# Redesigning an Antibody Against a Streptomyces Acyl Carrier Protein, Swap by Swap

The target is an acyl carrier protein from Streptomyces, or possibly one domain of it. Proteins of this family carry growing acyl chains during biosynthesis. The binder is an antibody Fv, with a heavy chain (HC) and a light chain (LC), each numbered sequentially.

Target sequence: METVYQMMATTLSEHFGVPEDHIHPDATFEELDVDSLARAEMLAVVEGRLKVTLDQEPGGLTLGEAAARIERLLAGGTGGAATAAAPPPGTGPASLPGPLL

Starting design: VH: EVQLQESGPSLVKPSQTLSLTCSVTGDSITSNVWSWIRKFPGNKLEYMGYINFIGDTGYHPSLKSRISITRDTSKNQYYLQLNSVTTEDTATYYCASELDDVWGAGTTVTVSS VL: DIVLTQSPATLSVTPGDSVSLSCRASQSVYRMLHWYQQKSHESPRLLIKYAKQSDSGIPSRFSGSGSGTDFTLSINSVETEDFGMYFCQQDYKLLDTFGGGTKLEIK

In silico complex, binder last:
């Protein structure tokens, strides 16, 4: 099964021509020169494939953070998203499970 | 590897409810997106609906009033229920995993008096 | 609500011919268009995913092209085992849809 990160990376390289050697989990969409249309298309790939409805993502996420946020949504079906209740380290809302459920 | 097998009646009378079971091996029912697809006589395919990772469902608009897709995580199965069937529901019914692109062998259901 | 229109409905060919099958979407599905083959008494088999990407083990004579609304499946030098039904499928929206199919048959 293809991971969320791999779906994102493949869309960026194949559809938007982002060099594969620039694509890594710590890169931001801004660093990759990915505009709002390309980001929306990438999210539509994830939504259609995974059969989920995604809320708007916060700006400034890395690819890894965006993928991890979506994977936490998927995990909610196996035990509930509230299981990750440890205090947040001061990162953006995408790293928190509660409000996105 | 993920494997899917449909089971249920091959003959259903009009106005009754069609109930099918998909038994899944090689993956947890909560770790994928599971769908029902049917093929009509004449080789037309219809995506009937899905149940996702968190148990949410989506249904084809023409079926929405009479279809239900559910799952039982303890049995690793998911189900199709189609109420008030007519002869136009005669088809081969497939269960499938969306993320692995794997289909069951299909089960042919005839709706007839 | 995304309608996929496949053409032609039937292709009659001789083994060795090269053919192209068309799928047109009623709205953009970006690259979220997949091609399946279904032979008699078999389940559908994925050939091409994401418009252009061959699935594992698919012969190289099958290729896909297109994006947005217009997509093509090409079969270079049709072999006798290729006869059967071909369907396009989109999964851009939450509910997948299928095209009406193209039957590839021996002339």
């Amino acid at each position: 099964m293809e991971t969320v990160y791999q779906m994102m990376a493949t869309t960026l390289s194949e559809h938007f021509g982002v060099p594969e050697d620039h694509i890594h989990p710590d890169a931001t969409f801004e660093e990759l020169d990915v505009d709002s249309l390309a980001r929306a298309e990438m999210l539509a790939v994830v939504e259609g494939r995974l059969k989920v409805t995604l809320d708007q993502e916060p700006g400034g996420l890395t690819l890894g953070e965006a993928a991890a946020r979506i994977e936490r949504l998927l995990a909610g079906g196996t035990g509930g998203a509230a299981t990750a209740a440890a205090p947040p380290p001061g990162t953006g809302p995408a790293s928190l499970p509660g409000p996105l459920l | 590897e993920v494997q899917l097998q449909e089971s249920g009646p091959s003959l259903v009378k009009p106005s009754q409810t069609l109930s099918l079971t998909c038994s899944v091996t090689g993956d947890s029912i909560t770790s994928n997106v599971w769908s029902w697809i049917r093929k009509f006589p004449g080789n037309k395919l219809e995506y009937m609906g899905y149940i996702n990772f968190i148990g949410d469902t989506g249904y084809h608009p023409s079926l929405k009033s009479r279809i239900s897709i559910t799952r039982d995580t303890s049995k690793n199965q998911y189900y199709l229920q189609l109420n008030s069937v007519t002869t136009e529901d005669t088809a081969t019914y497939y269960c499938a995993s969306e993320l692995d692109d794997v289909w069951g062998a299909g089960t042919t259901v005839t709706v007839s008096s | 609500d995304i309608v996929l229109t496949q053409s032609p409905a039937t292709l009659s060919v001789t083994p060795g011919d090269s053919v192209s099958l068309s799928c047109r979407a009623s709205q953009s599905v970006y690259r979220m268009l997949h091609w399946y083959q279904q032979k008699s008494h078999e389940s559908p088999r994925l050939l091409i995913k994401y418009a252009k990407q061959s699935d594992s083990g698919i012969p190289s004579r099958f290729s896909g092209s297109g994006s947005g609304t217009d997509f093509t499946l090409s079969i270079n030098s049709v072999e006798t085992e290729d006869f059967g039904m071909y369907f396009c499928q989109q999964d851009y929206k939450l509910l997948d849809t299928f095209g009406g199919g193209t039957k590839l048959e021996i002339k």

The modelled site is mostly helical, with loop residues at its edges. HC V33, F53 and L99 cover target L50, while HC Y50 and N52 meet target K51. LC R31 reaches target T11 and H15, and LC M32 touches target V45. Charge matters too: HC D101 and LC D91 pair with target R49, and LC D96 pairs with target K51.

All structures and outcomes here are computed, not measured: each effect comes from comparing modelled interfaces. Each candidate is judged against the parent sequence, the best design so far.

## 1. HC N52→Q

Q: What does a longer side chain with the same amide group do in CDR-H2?

A: The swap is predicted to be neutral, and the parent sequence stays. N52 hydrogen-bonds to the backbone of target K51; Q52 loses that bond but still lies against K51. The pose shifts, bringing LC Y30 to target H15 and LC Y92 to V45, which may offset the loss.

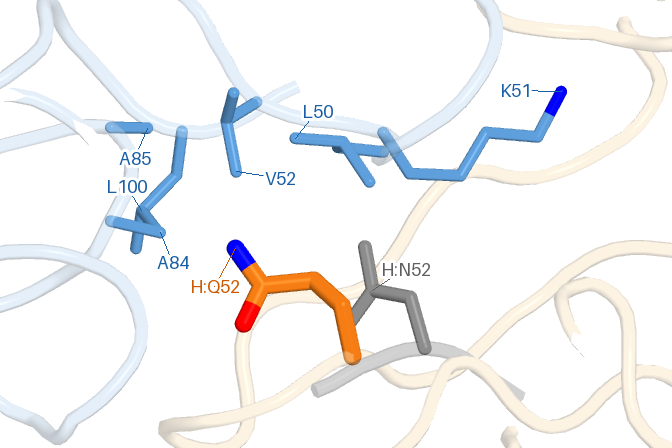
HC N52→Q near target L50, K51 and V52, with the old side chain gray, the new one orange and target residues blue. In every panel, a dashed line is a polar contact in that particular model; only those that persist from model to model count as bonds in the text.

## 2. LC D91→E

Q: In CDR-L3, does it matter if an acid becomes one carbon longer?

A: Predicted affinity shows no real change, so the parent sequence is kept. Both D91 and E91 form a salt bridge with target R49. The likely reason for the tie is that the negative charge facing a positive residue is preserved.

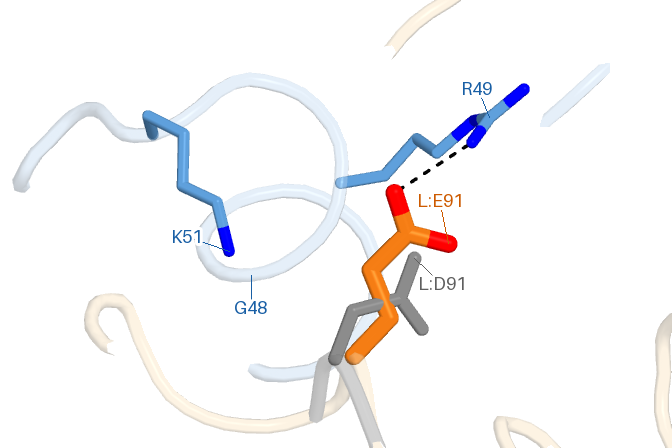
LC D91→E beside target G48, R49 and K51, with the old binder laid onto the new pose.

## 3. HC N52→D

Q: Back at HC position 52, what if the amide becomes an acid of nearly the same size?

A: This candidate is a far poorer predicted binder, and the parent sequence remains. N52 bonds to the backbone of target K51, but the model finds no reliable placement for D52, so its contacts can't be read. Since the neutral Q52 is tolerated, the added charge is the likelier problem, though this is only an inference.

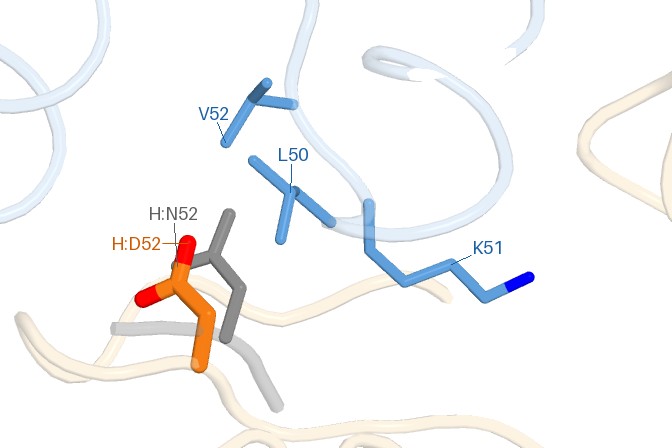
HC N52→D near target L50, K51 and V52, with the variant laid onto the earlier design's pose.

## 4. HC V33→I + LC M32→L + LC L94→Q

Q: What do two conservative hydrophobic swaps and one polar swap do together, in CDR-H1, CDR-L1 and CDR-L3?

A: The combination is predicted to be deleterious, and the parent sequence stands. V33 covers target L50 and K51, M32 touches V45, and L94 meets K51 and V52 while its backbone bonds to K51. The new arrangement is too uncertain to show which of these contacts survive, and the three swaps can't be separated.

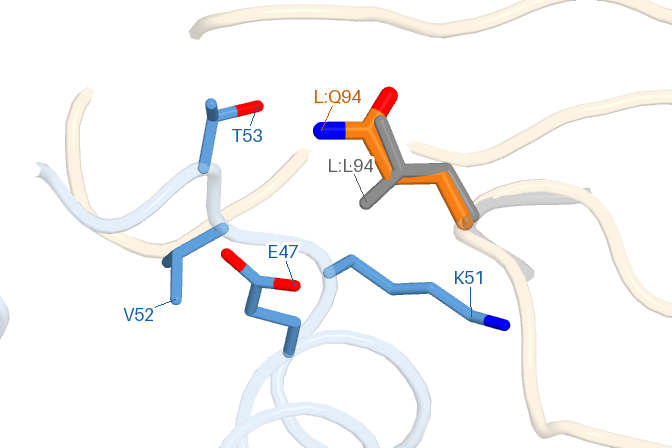
LC L94→Q near target E47, K51, V52 and T53, with the variant laid onto the earlier design's pose.

## 5. HC T30→W + HC Y50→G + LC R31→Y

Q: What if CDR-H1 and CDR-L1 each gain an aromatic ring while CDR-H2 loses one?

A: Predicted affinity falls, so the parent sequence is unchanged. T30 makes only marginal contact with target T78, Y50 covers K51, and R31 bonds to T11 and rests on H15. Glycine has no side chain with which to replace Y50's contact, a plausible cost, but the uncertain pose leaves the blame shared.

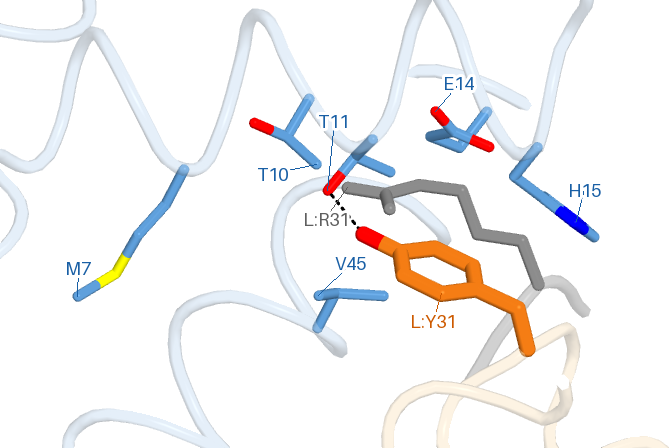
LC R31→Y among target M7, T10, T11, E14, H15 and V45.

## 6. HC Y50→N

Q: What happens when the CDR-H2 tyrosine alone becomes a small polar residue?

A: The swap is predicted to be strongly deleterious, and the parent sequence holds. Y50 lies against target K51, whereas N50 has no dependable modelled position. Asparagine is smaller and lacks the aromatic ring, so it probably can't cover K51 as tyrosine does.

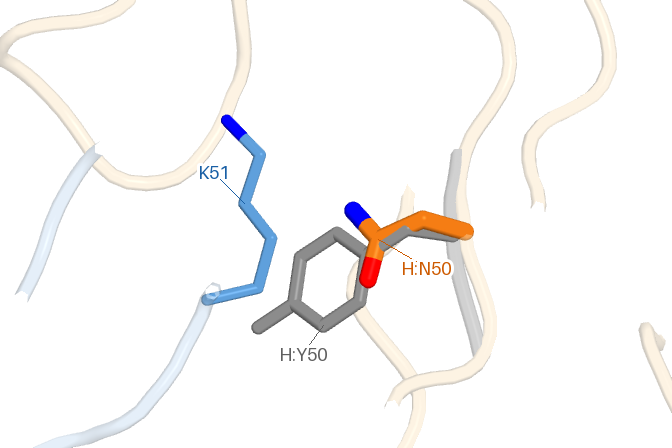
HC Y50→N near target K51, with the variant laid onto the earlier design's pose.

## 7. HC L99→M + LC K93→R

Q: Can one hydrophobic residue replace another in CDR-H3 while one positive residue replaces another in CDR-L3?

A: The pair is predicted to be neutral, leaving the parent sequence in place. M99 keeps L99's contacts with target M1 and L50, and its backbone now bonds to R49. R93 gains a backbone bond to K51, where K93 has only slight contact. Both swaps keep the general chemistry, which fits the small effect.

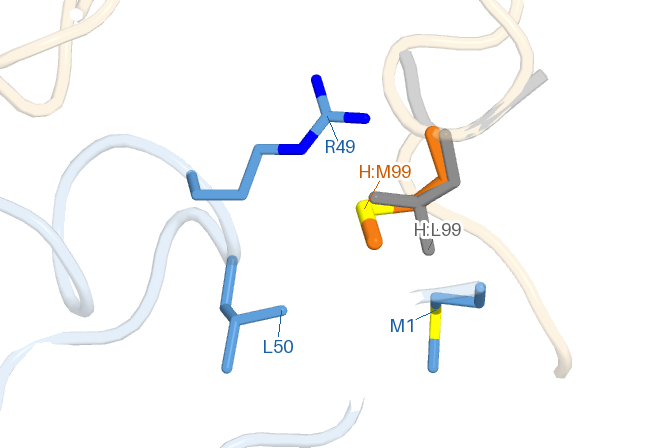
HC L99→M near target M1, R49 and L50, with the old binder laid onto the new pose.

## 8. LC R31→F + LC K52→S

Q: What if the light chain gives up two positive charges, one for an aromatic ring in CDR-L1 and one for a small polar group in CDR-L2?

A: This is a better predicted binder and becomes the parent sequence, now carrying F31 and S52. R31 bonds to target T11 and rests on H15; F31 covers T11, H15 and V45. A hydrophobic ring plausibly suits V45 better than a charge does. Position 52 has no steady target contact before or after, but the credit is formally shared.

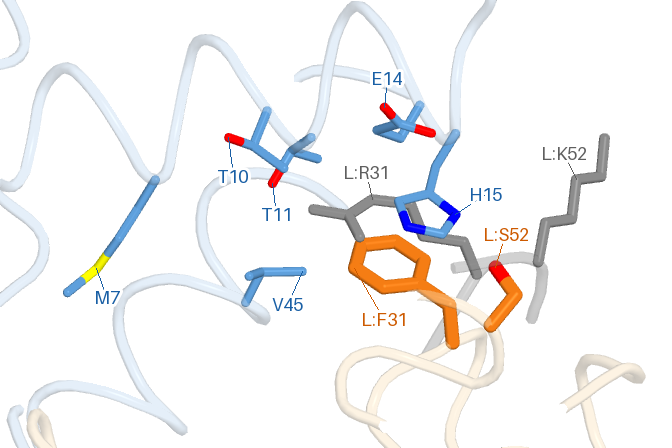
LC R31→F and LC K52→S near target M7, T10, T11, E14, H15 and V45.

## 9. LC Y30→L

Q: Does CDR-L1 need its tyrosine next to F31?

A: Predicted affinity rises without it, and L30 joins the parent sequence. Both Y30 and L30 touch target E41, so the listed contacts don't explain the gain.

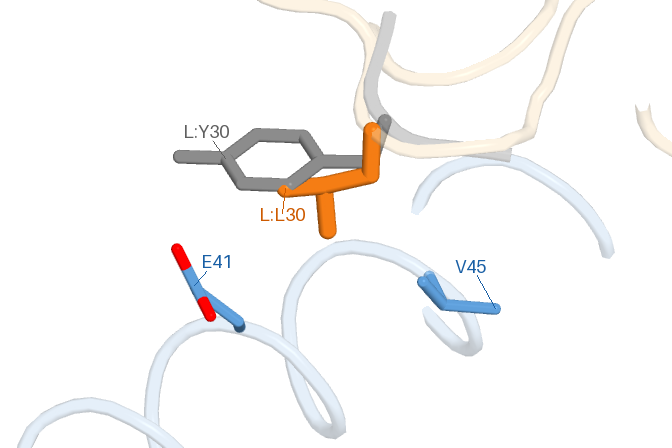
LC Y30→L near target E41 and V45.

## 10. LC F31→R

Q: What if the arginine returns at LC position 31, with S52 and L30 still in place?

A: The reversal is predicted to be strongly deleterious, so the parent sequence keeps F31. That residue covers target T11, H15 and V45; R31 keeps only H15. Tested alone, the swap shows that the predictions favor phenylalanine over arginine here, probably because the ring suits this partly hydrophobic patch.

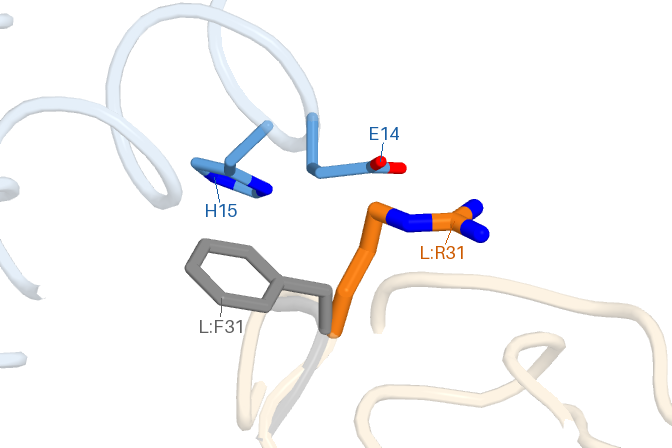
LC F31→R near target E14 and H15, with the old binder laid onto the new pose.

## 11. LC Q53→K

Q: What does a positive charge add in CDR-L2?

A: On its own, it is predicted to be neutral, and the parent sequence stays. Q53 has no steady target contact, while K53 forms a salt bridge with target E14. The opposite charges match, yet the new contact brings no clear predicted gain.

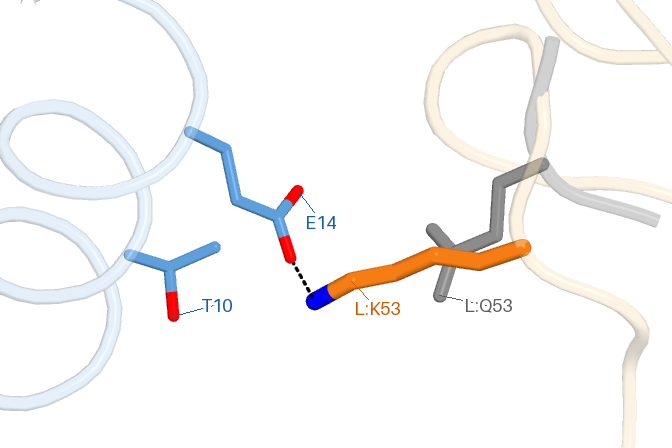
LC Q53→K near target T10 and E14.

## 12. LC F31→L

Q: Can a hydrophobic residue without a ring do F31's job?

A: The candidate is a poorer predicted binder, and F31 remains in the parent sequence. L31 keeps contact with target H15 but loses T11 and V45. Being hydrophobic is apparently not enough; the larger aromatic side chain probably covers more of the patch.

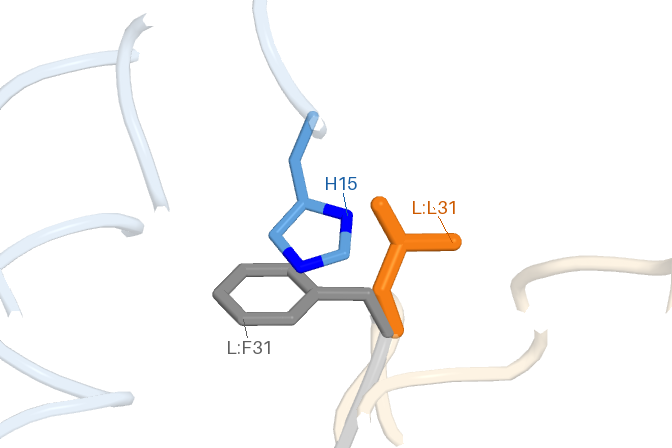
LC F31→L near target H15, with the old binder laid onto the new pose.

## 13. LC F31→L + LC L95→I + LC D96→M

Q: What if the same leucine arrives with two swaps in CDR-L3?

A: Predicted affinity falls sharply, and the parent sequence is retained. L31 again keeps only target H15, I95 loses a slight contact with K51, and M96 gives up D96's salt bridge to K51. Removing that charge pairing may explain why this looks worse than F31→L alone, but I95 could contribute too.

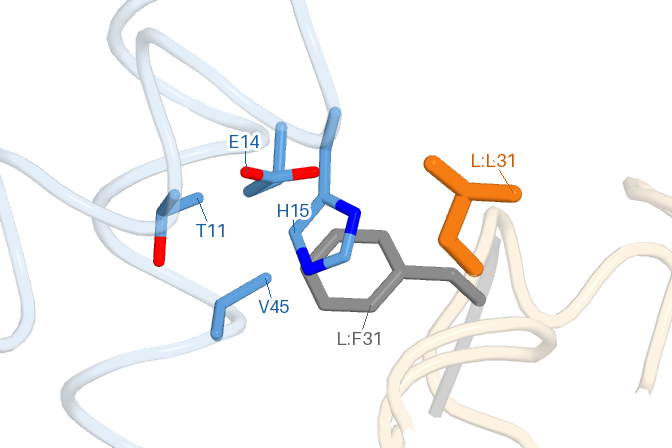
LC F31→L near target T11, E14, H15 and V45.

## 14. LC L94→H

Q: How much depends on the leucine in CDR-L3?

A: Rather little, it seems: the swap is predicted to be neutral, and the parent sequence is unchanged. L94 touches target K51 and V52 and has a backbone bond to K51, while H94 keeps only a slight contact with K51. The pose shifts, and the lost contacts apparently matter less than their number suggests.

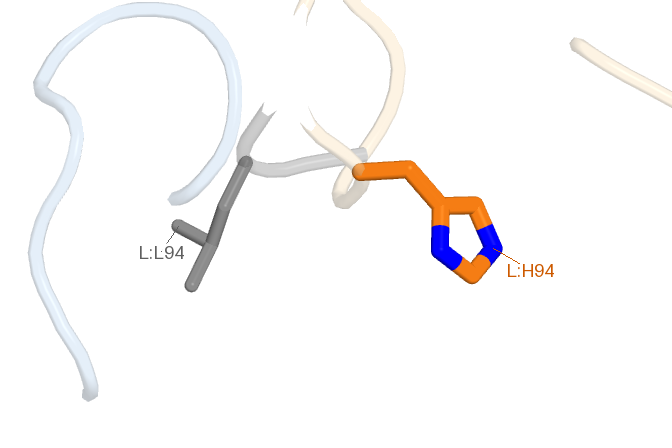
LC L94→H with the old binder laid onto the new pose; no target residue is close enough to be drawn.

## 15. HC I54→F + LC M32→S + LC Q53→K

Q: What do a larger hydrophobe in CDR-H2, a smaller polar residue in CDR-L1 and the CDR-L2 lysine do together?

A: The trio is predicted to be beneficial and becomes the parent sequence. F54 keeps I54's contacts with target L73, L74 and G77 and adds V52, while K53 meets T10 and E14. S32 largely gives up M32's contacts with V45 and R49. Phenylalanine's greater hydrophobic surface may help, but the pose also shifts and the credit can't be divided.

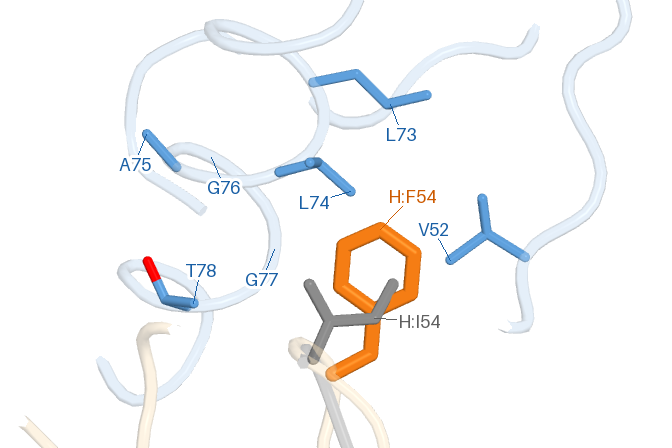
HC I54→F near target V52, L73, L74, A75, G76, G77 and T78.

## The final design

This last parent sequence is the overall best, and it is a far better predicted binder than the starting design. It carries HC I54→F and LC Y30→L, R31→F, M32→S, K52→S and Q53→K.

Final design: VH: EVQLQESGPSLVKPSQTLSLTCSVTGDSITSNVWSWIRKFPGNKLEYMGYINFFGDTGYHPSLKSRISITRDTSKNQYYLQLNSVTTEDTATYYCASELDDVWGAGTTVTVSS VL: DIVLTQSPATLSVTPGDSVSLSCRASQSVLFSLHWYQQKSHESPRLLIKYASKSDSGIPSRFSGSGSGTDFTLSINSVETEDFGMYFCQQDYKLLDTFGGGTKLEIK

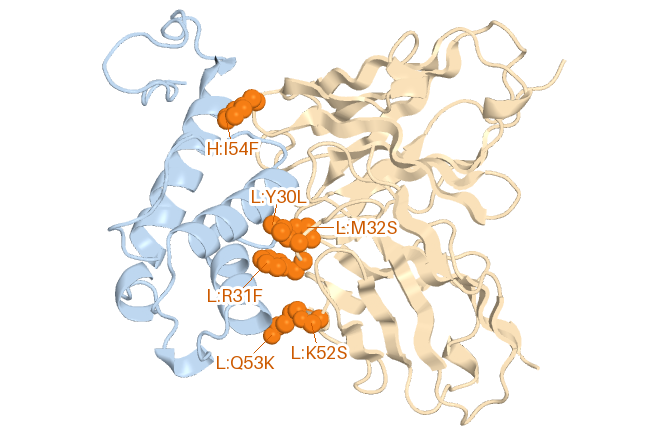
The whole final complex, with the target pale blue, the binder pale orange and the side chains that differ from the start shown as orange spheres.

## What this target wants from a binder

The predictions favor an aromatic residue at LC position 31. Phenylalanine covers target T11, H15 and V45, and both arginine and leucine do worse in its place. Nearby, leucine is preferred to tyrosine at LC 30, for reasons the contacts don't reveal.

On the heavy chain, keep tyrosine at position 50 against target K51; asparagine is strongly disfavored. Position 52 accepts a neutral amide, short or long, but not an acid. At position 54, a large hydrophobe facing target L73 and L74 looks promising, though phenylalanine was only tried alongside other swaps.

Target R49 and K51 call for negative charge. Either acid works at LC 91, and keeping LC D96 looks prudent, though its loss was never tested alone. LC K53 can pair with target E14, but shows no clear benefit by itself. LC 94 tolerates histidine, so it is a less critical position.

Above all, avoid judging a swap by its contact count: some new contacts bring no predicted gain, and some lost ones carry no predicted cost.